# Reading a nanobody's interface with SpoVG, one edit at a time

The starting design is a 116-residue nanobody, modelled against a helix and a neighbouring strand of the putative septation protein SpoVG. Every structure and every change in binding described here comes from computer prediction, with nothing measured in the lab.

Target sequence: MVEITEVRIYKMENSGNLKAYATVTLDESYAVHGLKVLEGEKGLWVSMPATKSKKTGEFKDVFHPISPEAREGLVAAVLLKYGDDGVGEAS

Starting nanobody: QLQLVESGGGLVQAGGSLRLSCTASGSASGMGWFRQGPGKEREFVAYIRFKTGTTYYADSVKGRFTISRDNAKNTLYLQMNSLKSEDTAVYYCAALTPTRGPFMVWGKGTRVTVSS

A model of the two together, with the target as the first chain:
């Protein structure tokens, strides 16, 4: 199973529902950019890197976990790191 | 629909201990605790991933707090030892939903006050 070996959090200042961008490193070997930490009515969640189709207007993931276990592991890693980074300065 | 009910919060003197409990009314892939102190953002405290048993702790609580669960009762615990005034916060049980989203969802919180 692929291991998440690093998570980097880039917190947004004074943002609404978009709380942060994230980058994850897989097996010390592959970096995936463009993950987002979002706050919704049900709680925090993680949006996968996606592109918007100009033809249909729909977003399609360019990277996503395909098993429930992989998805939970990725989302937990990102959200725990988001909550573990220190309080940013208000500016 | 996953619901989280916390208990065990209260007033305790510095250096003391307290045990928080959280009962989930449904399935979760992992559970943990976050806290929000006065005038601060909600911050991570501890988490356990159910499939692997892997535990995670914020640096500020390592060695003092222990997360555990009772699978039979679908109950999560946080044993808090050597409490300090900076541990004063509302403690929220958190759970990661097992499929849709997934979302990290929260309970209502339980207040812990550490006095000197």
């Amino acid at each position: 199973m692929v291991e998440i070996t690093e998570v980097r959090i880039y917190k947004m200042e004074n943002s609404g529902n978009l709380k942060a961008y994230a980058t994850v490193t897989l097996d010390e070997s592959y970096a995936v950019h463009g993950l987002k930490v979002l706050e919704g009515e049900k709680g925090l969640w993680v949006s996968m890197p996606a592109t918007k189709s100009k033809k249909t207007g729909e977003f399609k993931d360019v990277f996503h976990p395909i098993s429930p276990e992989a998805r939970e592991g990725l989302v937990a890693a990102v959200l725990l790191k988001y909550g573990d980074d220190g309080v940013g300065e208000a500016s | 629909q996953l619901q989280l009910v916390e208990s065990g919060g209260g007033l305790v003197q510095a250096g003391g201990s307290l045990r928080l409990s959280c009962t989930a009314s449904g399935s979760a892939s992992g559970m943990g605790w976050f806290r929000q102190g006065p005038g601060k953002e909600r911050e991570f405290v501890a988490y356990i991933r159910f499939k692997t048993g892997t535990t995670y702790y914020a640096d500020s609580v390592k060695g003092r707090f222990t997360i555990s669960r009772d699978n039979a009762k679908n109950t999560l615990y946080l044993q808090m030892n050597s409490l300090k005034s900076e541990d004063t916060a509302v403690y929220y049980c958190a759970a990661l939903t097992p499929t849709r989203g997934p979302f990290m969802v929260w309970g209502k919180g339980t207040r812990v006050t550490v006095s000197s």

Residues are numbered sequentially along each chain, without an antibody numbering scheme.

At one end of the target helix, the nanobody's Ser29, Arg49 and Lys51 gather around two acidic residues, Glu69 and Glu72. Its Leu96 and Pro102 cover the middle, around the target's Val75, while its Phe34, Phe44, Tyr47 and Tyr56 surround Leu80 farther along. Beside the helix, the nanobody's Phe103, Met104 and Trp106 meet the target's loop and strand from Lys42 to Trp45.

Each variant makes one edit to the working design, meaning the best sequence so far, and is compared with it.

## The strand edge and the neighbouring helix

The first variant is Phe103→Glu, which replaces a nanobody ring resting on the target's Lys42 and Trp45. It ranks lower than the starting design. The calculation cannot place this variant confidently, so there are no new contacts to read. Glutamate might look like a partner for lysine, but that possibility apparently does not make up for a lost nonpolar surface.

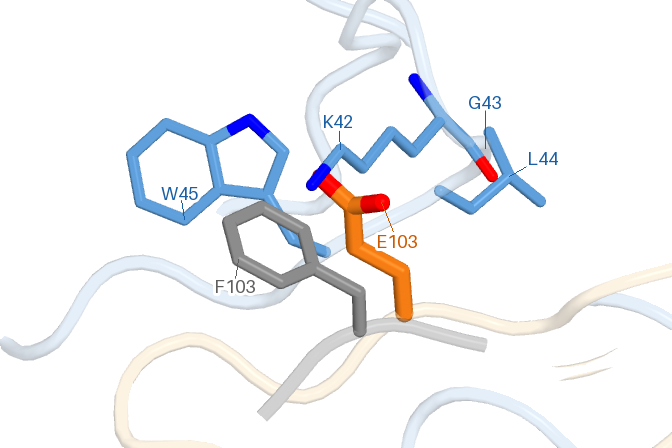
Phe103→Glu, with the old side chain in gray, the new one in orange, and the target's Lys42, Gly43, Leu44 and Trp45 in blue. Dashes in these pictures mark polar contacts in a single prediction; a bond that most other predictions lack is treated as absent in the text.

Ser29→Tyr enlarges a small nanobody residue that touches the target's Glu72. The prediction is essentially unchanged, and serine stays. Tyrosine also lies against Glu72 and gains no other steady partner, which may be why its extra bulk earns nothing.

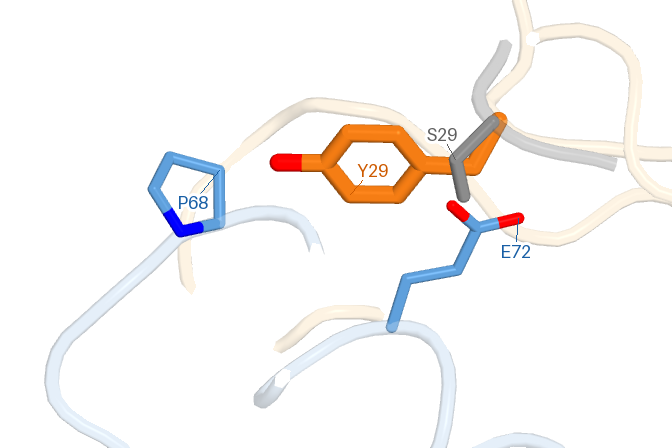
Ser29→Tyr beside the target's Pro68 and Glu72.

The nanobody's Pro102 sits against Arg71 and Val75 of the target helix, and Pro102→Gly removes its ring. The edit is expected to hurt. No reliable pose emerges, plausibly because glycine both gives up the packing surface and loosens a loop that proline restrains.

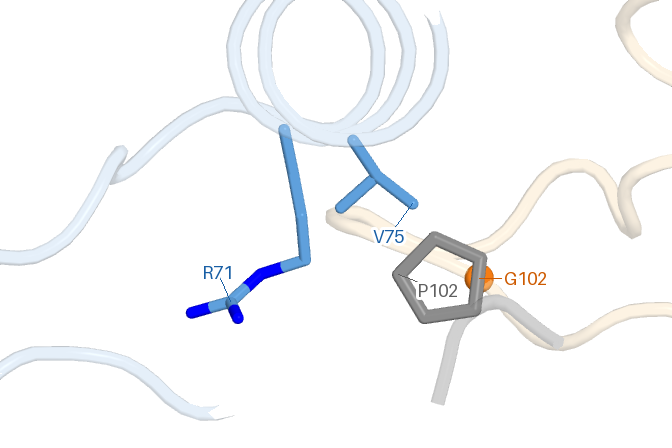
Pro102→Gly, laid onto the working design's pose, with the target's Arg71 and Val75.

Phe103→Pro puts a different kind of ring in place of the one touching the target's Lys42 and Trp45. This variant comes out behind in the prediction, and its placement is uncertain. The next nanobody residue, Met104, makes a backbone hydrogen bond with the target's Leu44, so proline's restricted geometry may disturb that pairing.

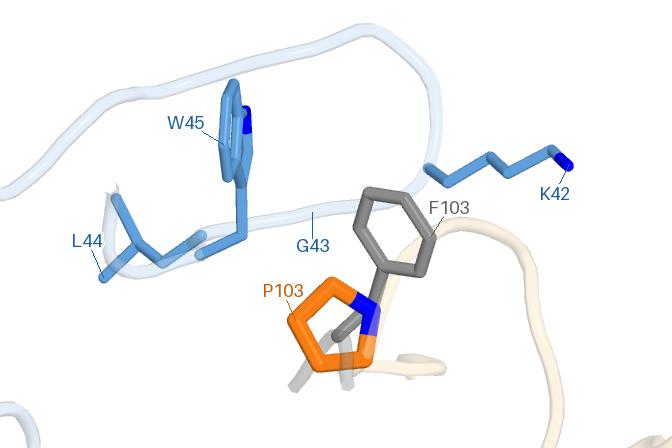
Phe103→Pro, superimposed on the working design's pose, near target residues Lys42 to Trp45.

## Around Pro68 and Lys42

Lys51→Phe trades away a nanobody lysine that lies against the target's Glu69 and forms a salt bridge with it. The modelled interface improves, and Phe51 enters the working design. Its ring covers the target's Pro68, Glu69 and Glu72. Exposed salt bridges often contribute little because water competes for both charges, so a broad contact with proline and the carbon stems of the glutamates may be worth more.

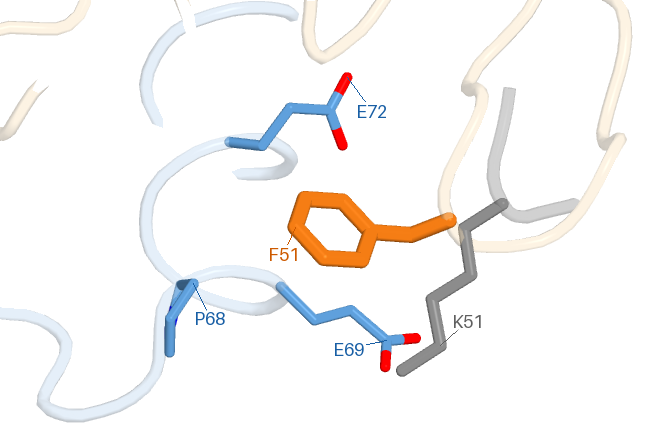
Lys51→Phe with the target's Pro68, Glu69 and Glu72.

Phe51→Val swaps that ring, spread over Pro68, Glu69 and Glu72, for a short branched side chain. The calculation disfavors it. Valine makes no consistent contact with the target, although the nanobody's Thr52 now touches Glu69. Being hydrophobic seems insufficient here without the reach.

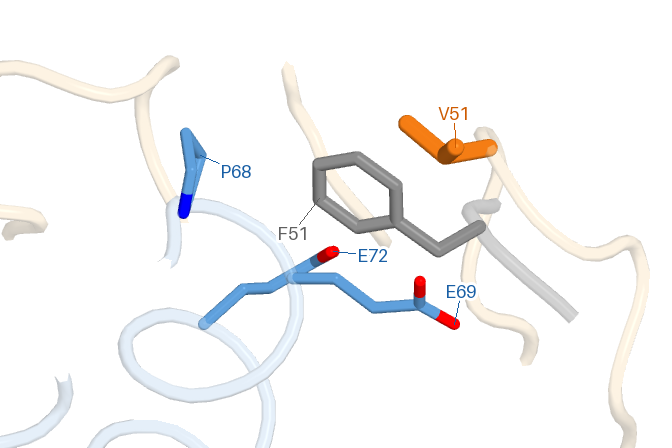
Phe51→Val, shown with Pro68, Glu69 and Glu72 of the target.

With Phe51 in place, Phe103→Glu comes up again, removing the ring from the target's Lys42 and Trp45. It ranks lower, once more without a dependable pose. The gain on the helix does not appear to make a charge acceptable at the strand edge.

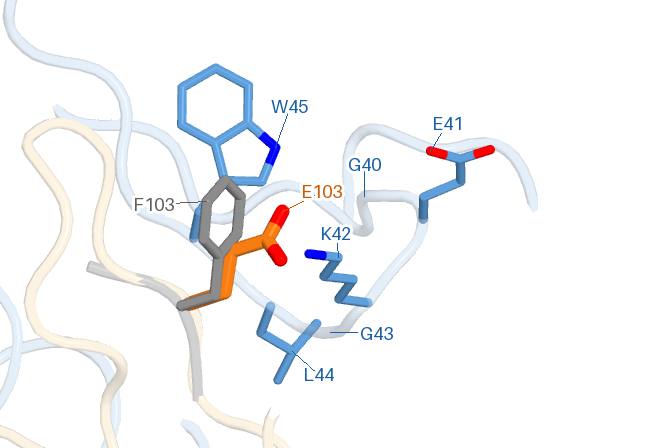
Phe103→Glu alongside the target segment from Gly40 to Trp45.

Ser29→Trp puts the largest aromatic side chain where the nanobody's serine touches only the target's Glu72. It comes out far ahead in the prediction and is carried forward. Tryptophan lies across Pro68, Arg71 and Glu72. Its double ring probably spans a stretch of helix that neither serine nor tyrosine covers, and aromatic faces are generally good partners for proline and arginine.

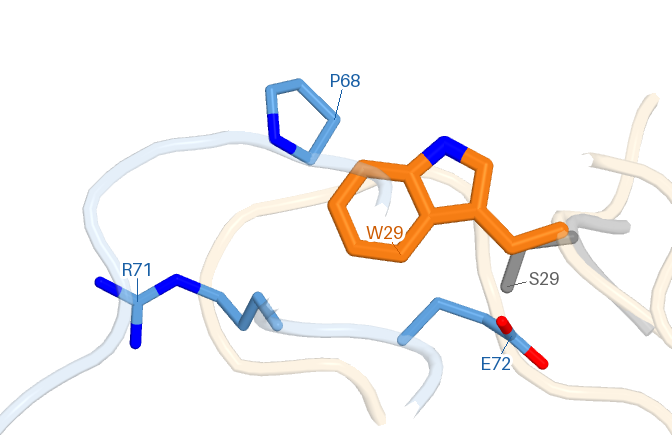
Ser29→Trp next to the target's Pro68, Arg71 and Glu72.

Back at the strand, Phe103→Val shrinks the nanobody side chain that meets the target's Lys42 and Trp45. This edit is expected to help, and Val103 joins the working design. Valine rests against Lys42 and Gly43. Elsewhere, the nanobody's Arg100 gains a backbone hydrogen bond to the target's Arg71, and its Leu96 picks up Glu72 again while losing Ala76. Unlike glutamate, valine is nonpolar, and unlike proline it suits an extended, hydrogen-bonded backbone. Its compact shape may also let the loop settle better than phenylalanine does.

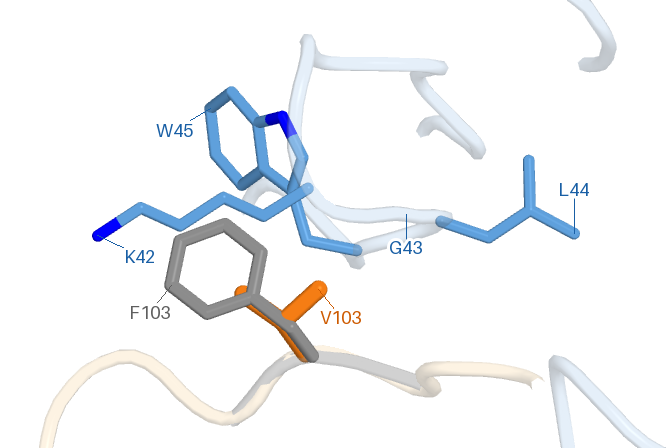
Phe103→Val with the target's Lys42, Gly43, Leu44 and Trp45.

## The helix face and its surroundings

The nanobody's Leu96 now contacts Glu72 and Val75 on the target, and Leu96→Asn substitutes a polar side chain of similar size. The modelled interface deteriorates sharply, leaving no trustworthy pose. A likely cause is that an amide against valine must shed water without finding hydrogen bonds in return.

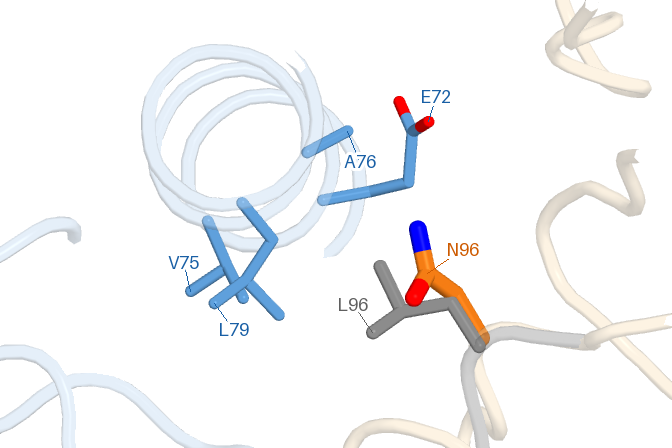
Leu96→Asn, laid onto the working design's pose, with the target's Glu72, Val75, Ala76 and Leu79.

Trp29→Leu keeps the nanobody position hydrophobic but removes the rings that cover the target's Pro68, Arg71 and Glu72. The variant ranks far lower. Leucine reaches only Glu72, and the nanobody's Arg100 also stops leaning on Arg71. Serine, tyrosine and leucine all miss Pro68 and Arg71, which suggests that tryptophan's advantage is its breadth.

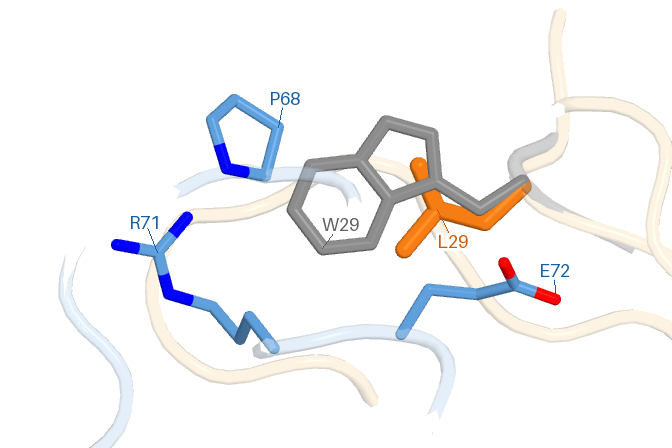
Trp29→Leu beside Pro68, Arg71 and Glu72 of the target.

Val105→Asp places a negative charge on a nanobody residue that only grazes the target's Lys42. It is disfavored by the calculation. Aspartate remains just as marginal and forms no salt bridge, while the nanobody's Arg100 loses its packing against the target's Arg71. The local contacts do not explain the result, though an indirect shift of the loop is possible.

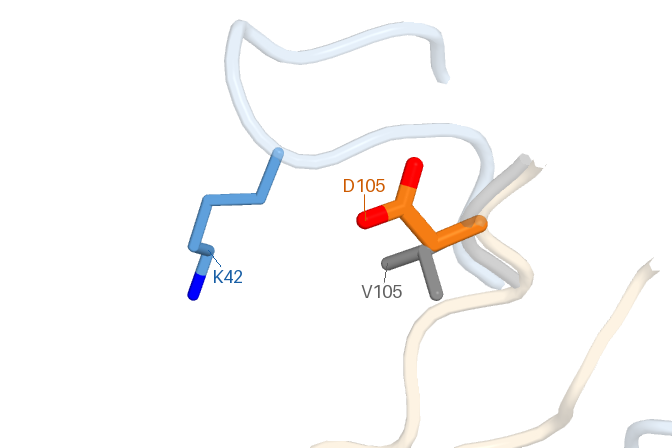
Val105→Asp near the target's Lys42.

In the working design, the nanobody's Tyr47 lies over the target's Ala76 and Leu80 and hydrogen bonds to Glu72. Tyr47→Phe removes only its hydroxyl. The edit is expected to hurt badly, and the complex can no longer be modelled with confidence. Since the ring is retained, the lost hydrogen bond is the most likely cause.

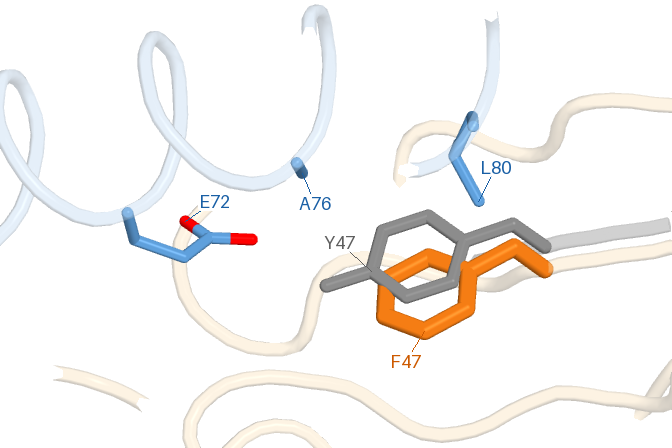
Tyr47→Phe with the target's Glu72, Ala76 and Leu80.

## Facing Glu69, Arg71 and Glu72

Phe51→Ser leaves a small polar group where the nanobody's ring covers the target's Pro68, Glu69 and Glu72. It comes out behind in the prediction. Serine just brushes Glu72, and the nanobody's Tyr47 loses its hydrogen bond to that residue, although Leu96 regains the target's Ala76. As with valine, the side chain seems too short to cover this end of the helix.

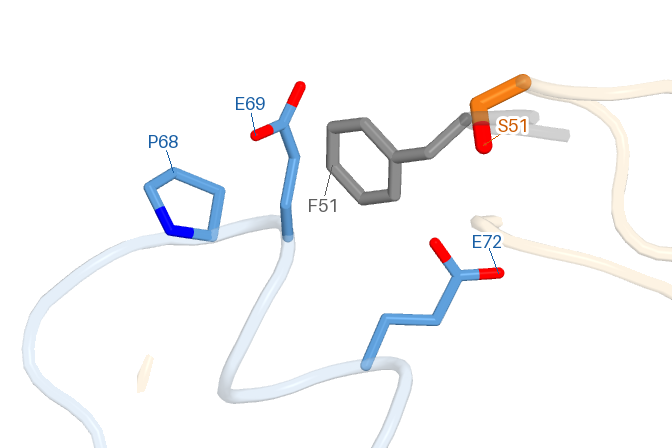
Phe51→Ser next to the target's Pro68, Glu69 and Glu72.

Pro102→Glu brings an acid to the nanobody position that rests on the target's Arg71 and Val75. The calculation strongly disfavors it and settles on no clear pose. Any attraction to the arginine is presumably outweighed by losing proline's shape and putting a charge beside valine.

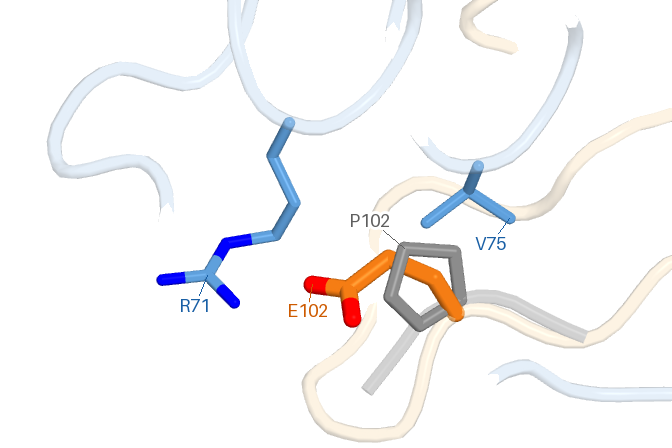
Pro102→Glu with Arg71 and Val75 of the target.

The nanobody's Arg100 makes a backbone hydrogen bond to the target's Arg71 and also lies against it, bringing two positive charges close. Arg100→Ser shortens and neutralizes the side chain. The variant ranks about the same, so arginine stays. The hydrogen bond survives, while both packing and charge repulsion disappear, and those two changes may roughly cancel.

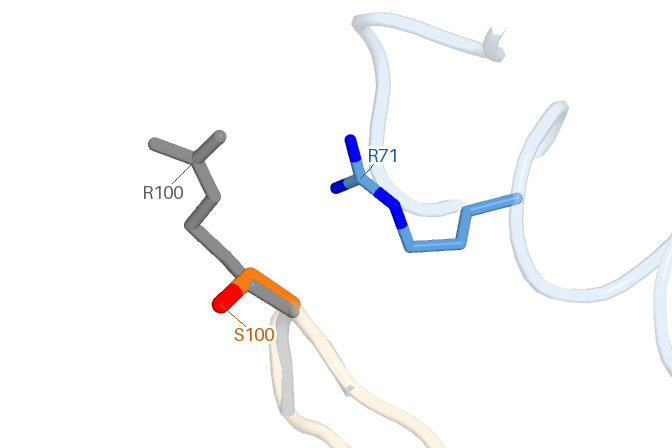
Arg100→Ser beside the target's Arg71.

Arg49→His alters a nanobody residue that hydrogen bonds to the backbone of the target's Glu69 and lies along Glu72, forming a salt bridge with it. The modelled interface deteriorates greatly, and the variant's position on the target is unresolved. Histidine is shorter and mostly neutral, so it probably cannot supply the same polar links.

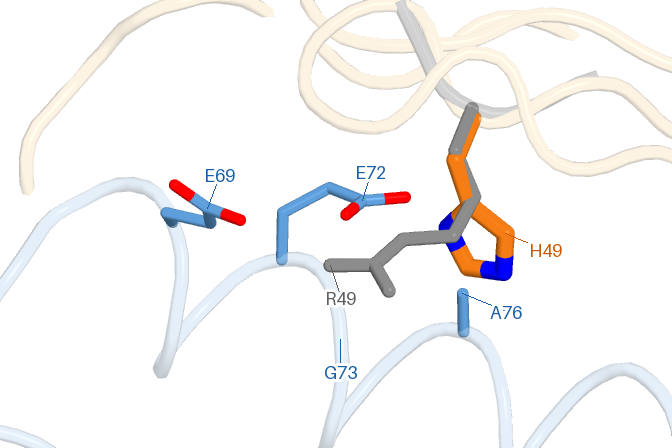
Arg49→His, superimposed on the working design's pose, with the target's Glu69, Glu72, Gly73 and Ala76.

Pro102→Phe offers a larger nonpolar surface where the nanobody's proline meets the target's Arg71 and Val75. It comes out far behind in the prediction. Phenylalanine keeps both partners and adds Glu72, and the nanobody's Leu96 gains the target's Ala76. However, its Arg100 loses the backbone hydrogen bond to Arg71, along with the close approach of their charges, and a salt bridge between the nanobody's Glu41 and the target's Lys11 disappears. Together with glycine and glutamate, this suggests that proline matters for the loop shape it sets.

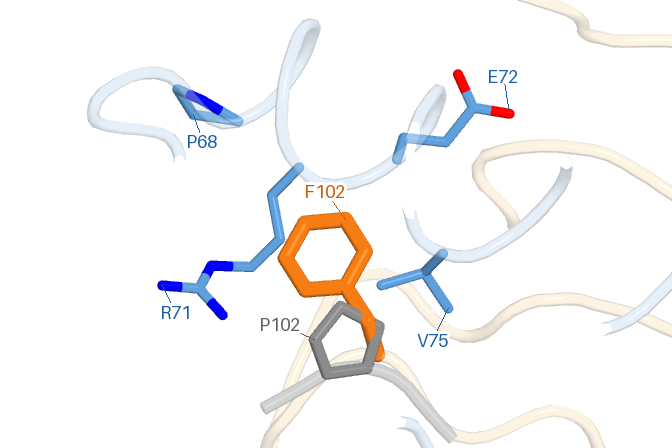
Pro102→Phe with the target's Pro68, Arg71, Glu72 and Val75.

Arg49→Gln puts a neutral amide in place of the nanobody group that links the target's Glu69 backbone and Glu72 side chain. The variant ranks much lower. Glutamine still touches Glu72 but makes neither the salt bridge nor the hydrogen bond. Added contacts from the nanobody's Phe34 and Val103, to the target's Leu80 and Trp45 respectively, do not compensate. Both replacements point to a need for arginine's combination of length, charge and hydrogen bonding.

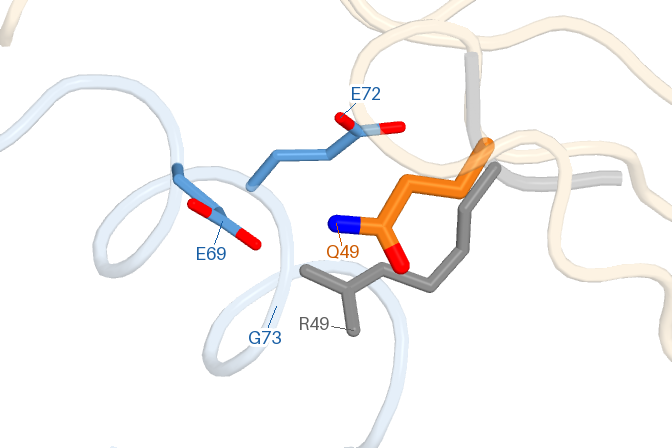
Arg49→Gln near the target's Glu69, Gly73 and Glu72.

## The whole interface

The best design carries Ser29→Trp/Lys51→Phe/Phe103→Val. It ranks far higher than the starting nanobody, and its interface is predicted with confidence.

Final nanobody: QLQLVESGGGLVQAGGSLRLSCTASGSAWGMGWFRQGPGKEREFVAYIRFFTGTTYYADSVKGRFTISRDNAKNTLYLQMNSLKSEDTAVYYCAALTPTRGPVMVWGKGTRVTVSS

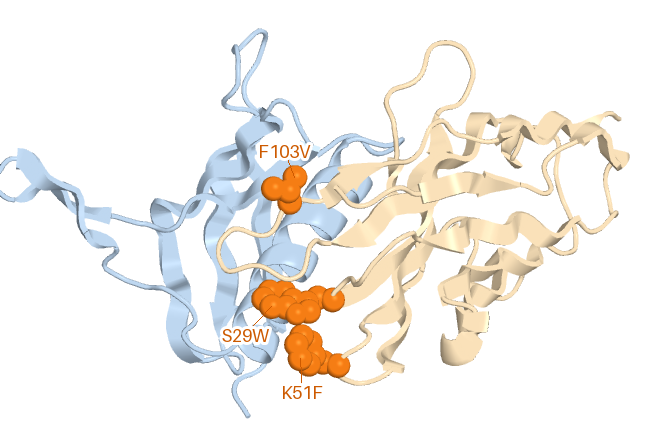
The final complex, with SpoVG in pale blue, the nanobody in pale orange, and the side chains that differ from the start as orange spheres.

The predictions favor a binder that covers the Pro68 end of the SpoVG helix with broad aromatic side chains, tryptophan at position 29 and phenylalanine at 51. Alongside those rings, the target's Glu72 is best served by specific polar partners: a salt bridge from Arg49 and a hydrogen bond from Tyr47. Around the target's Val75, the calculation prefers nonpolar Leu96 and compact, rigid Pro102.

At the strand edge, it favors a small nonpolar residue, valine, at binder position 103, next to the backbone hydrogen bond between Met104 and the target's Leu44. The binder's Trp106 also rests on Leu44, its Phe44 and Tyr56 cover the target's Leu80, and Phe44 pairs its backbone with Gly83. These contacts appear in both the starting and final models, but no variant tests them. Binder position 100 tolerates serine, which keeps its backbone hydrogen bond.

The predictions argue against shrinking the binder's rings at 29 and 51, removing the polar groups at 47 and 49, making 96 polar, replacing the proline at 102 or introducing one at 103. They also disfavor acidic residues at 102, 103 and 105, even though each position has a positively charged target residue nearby.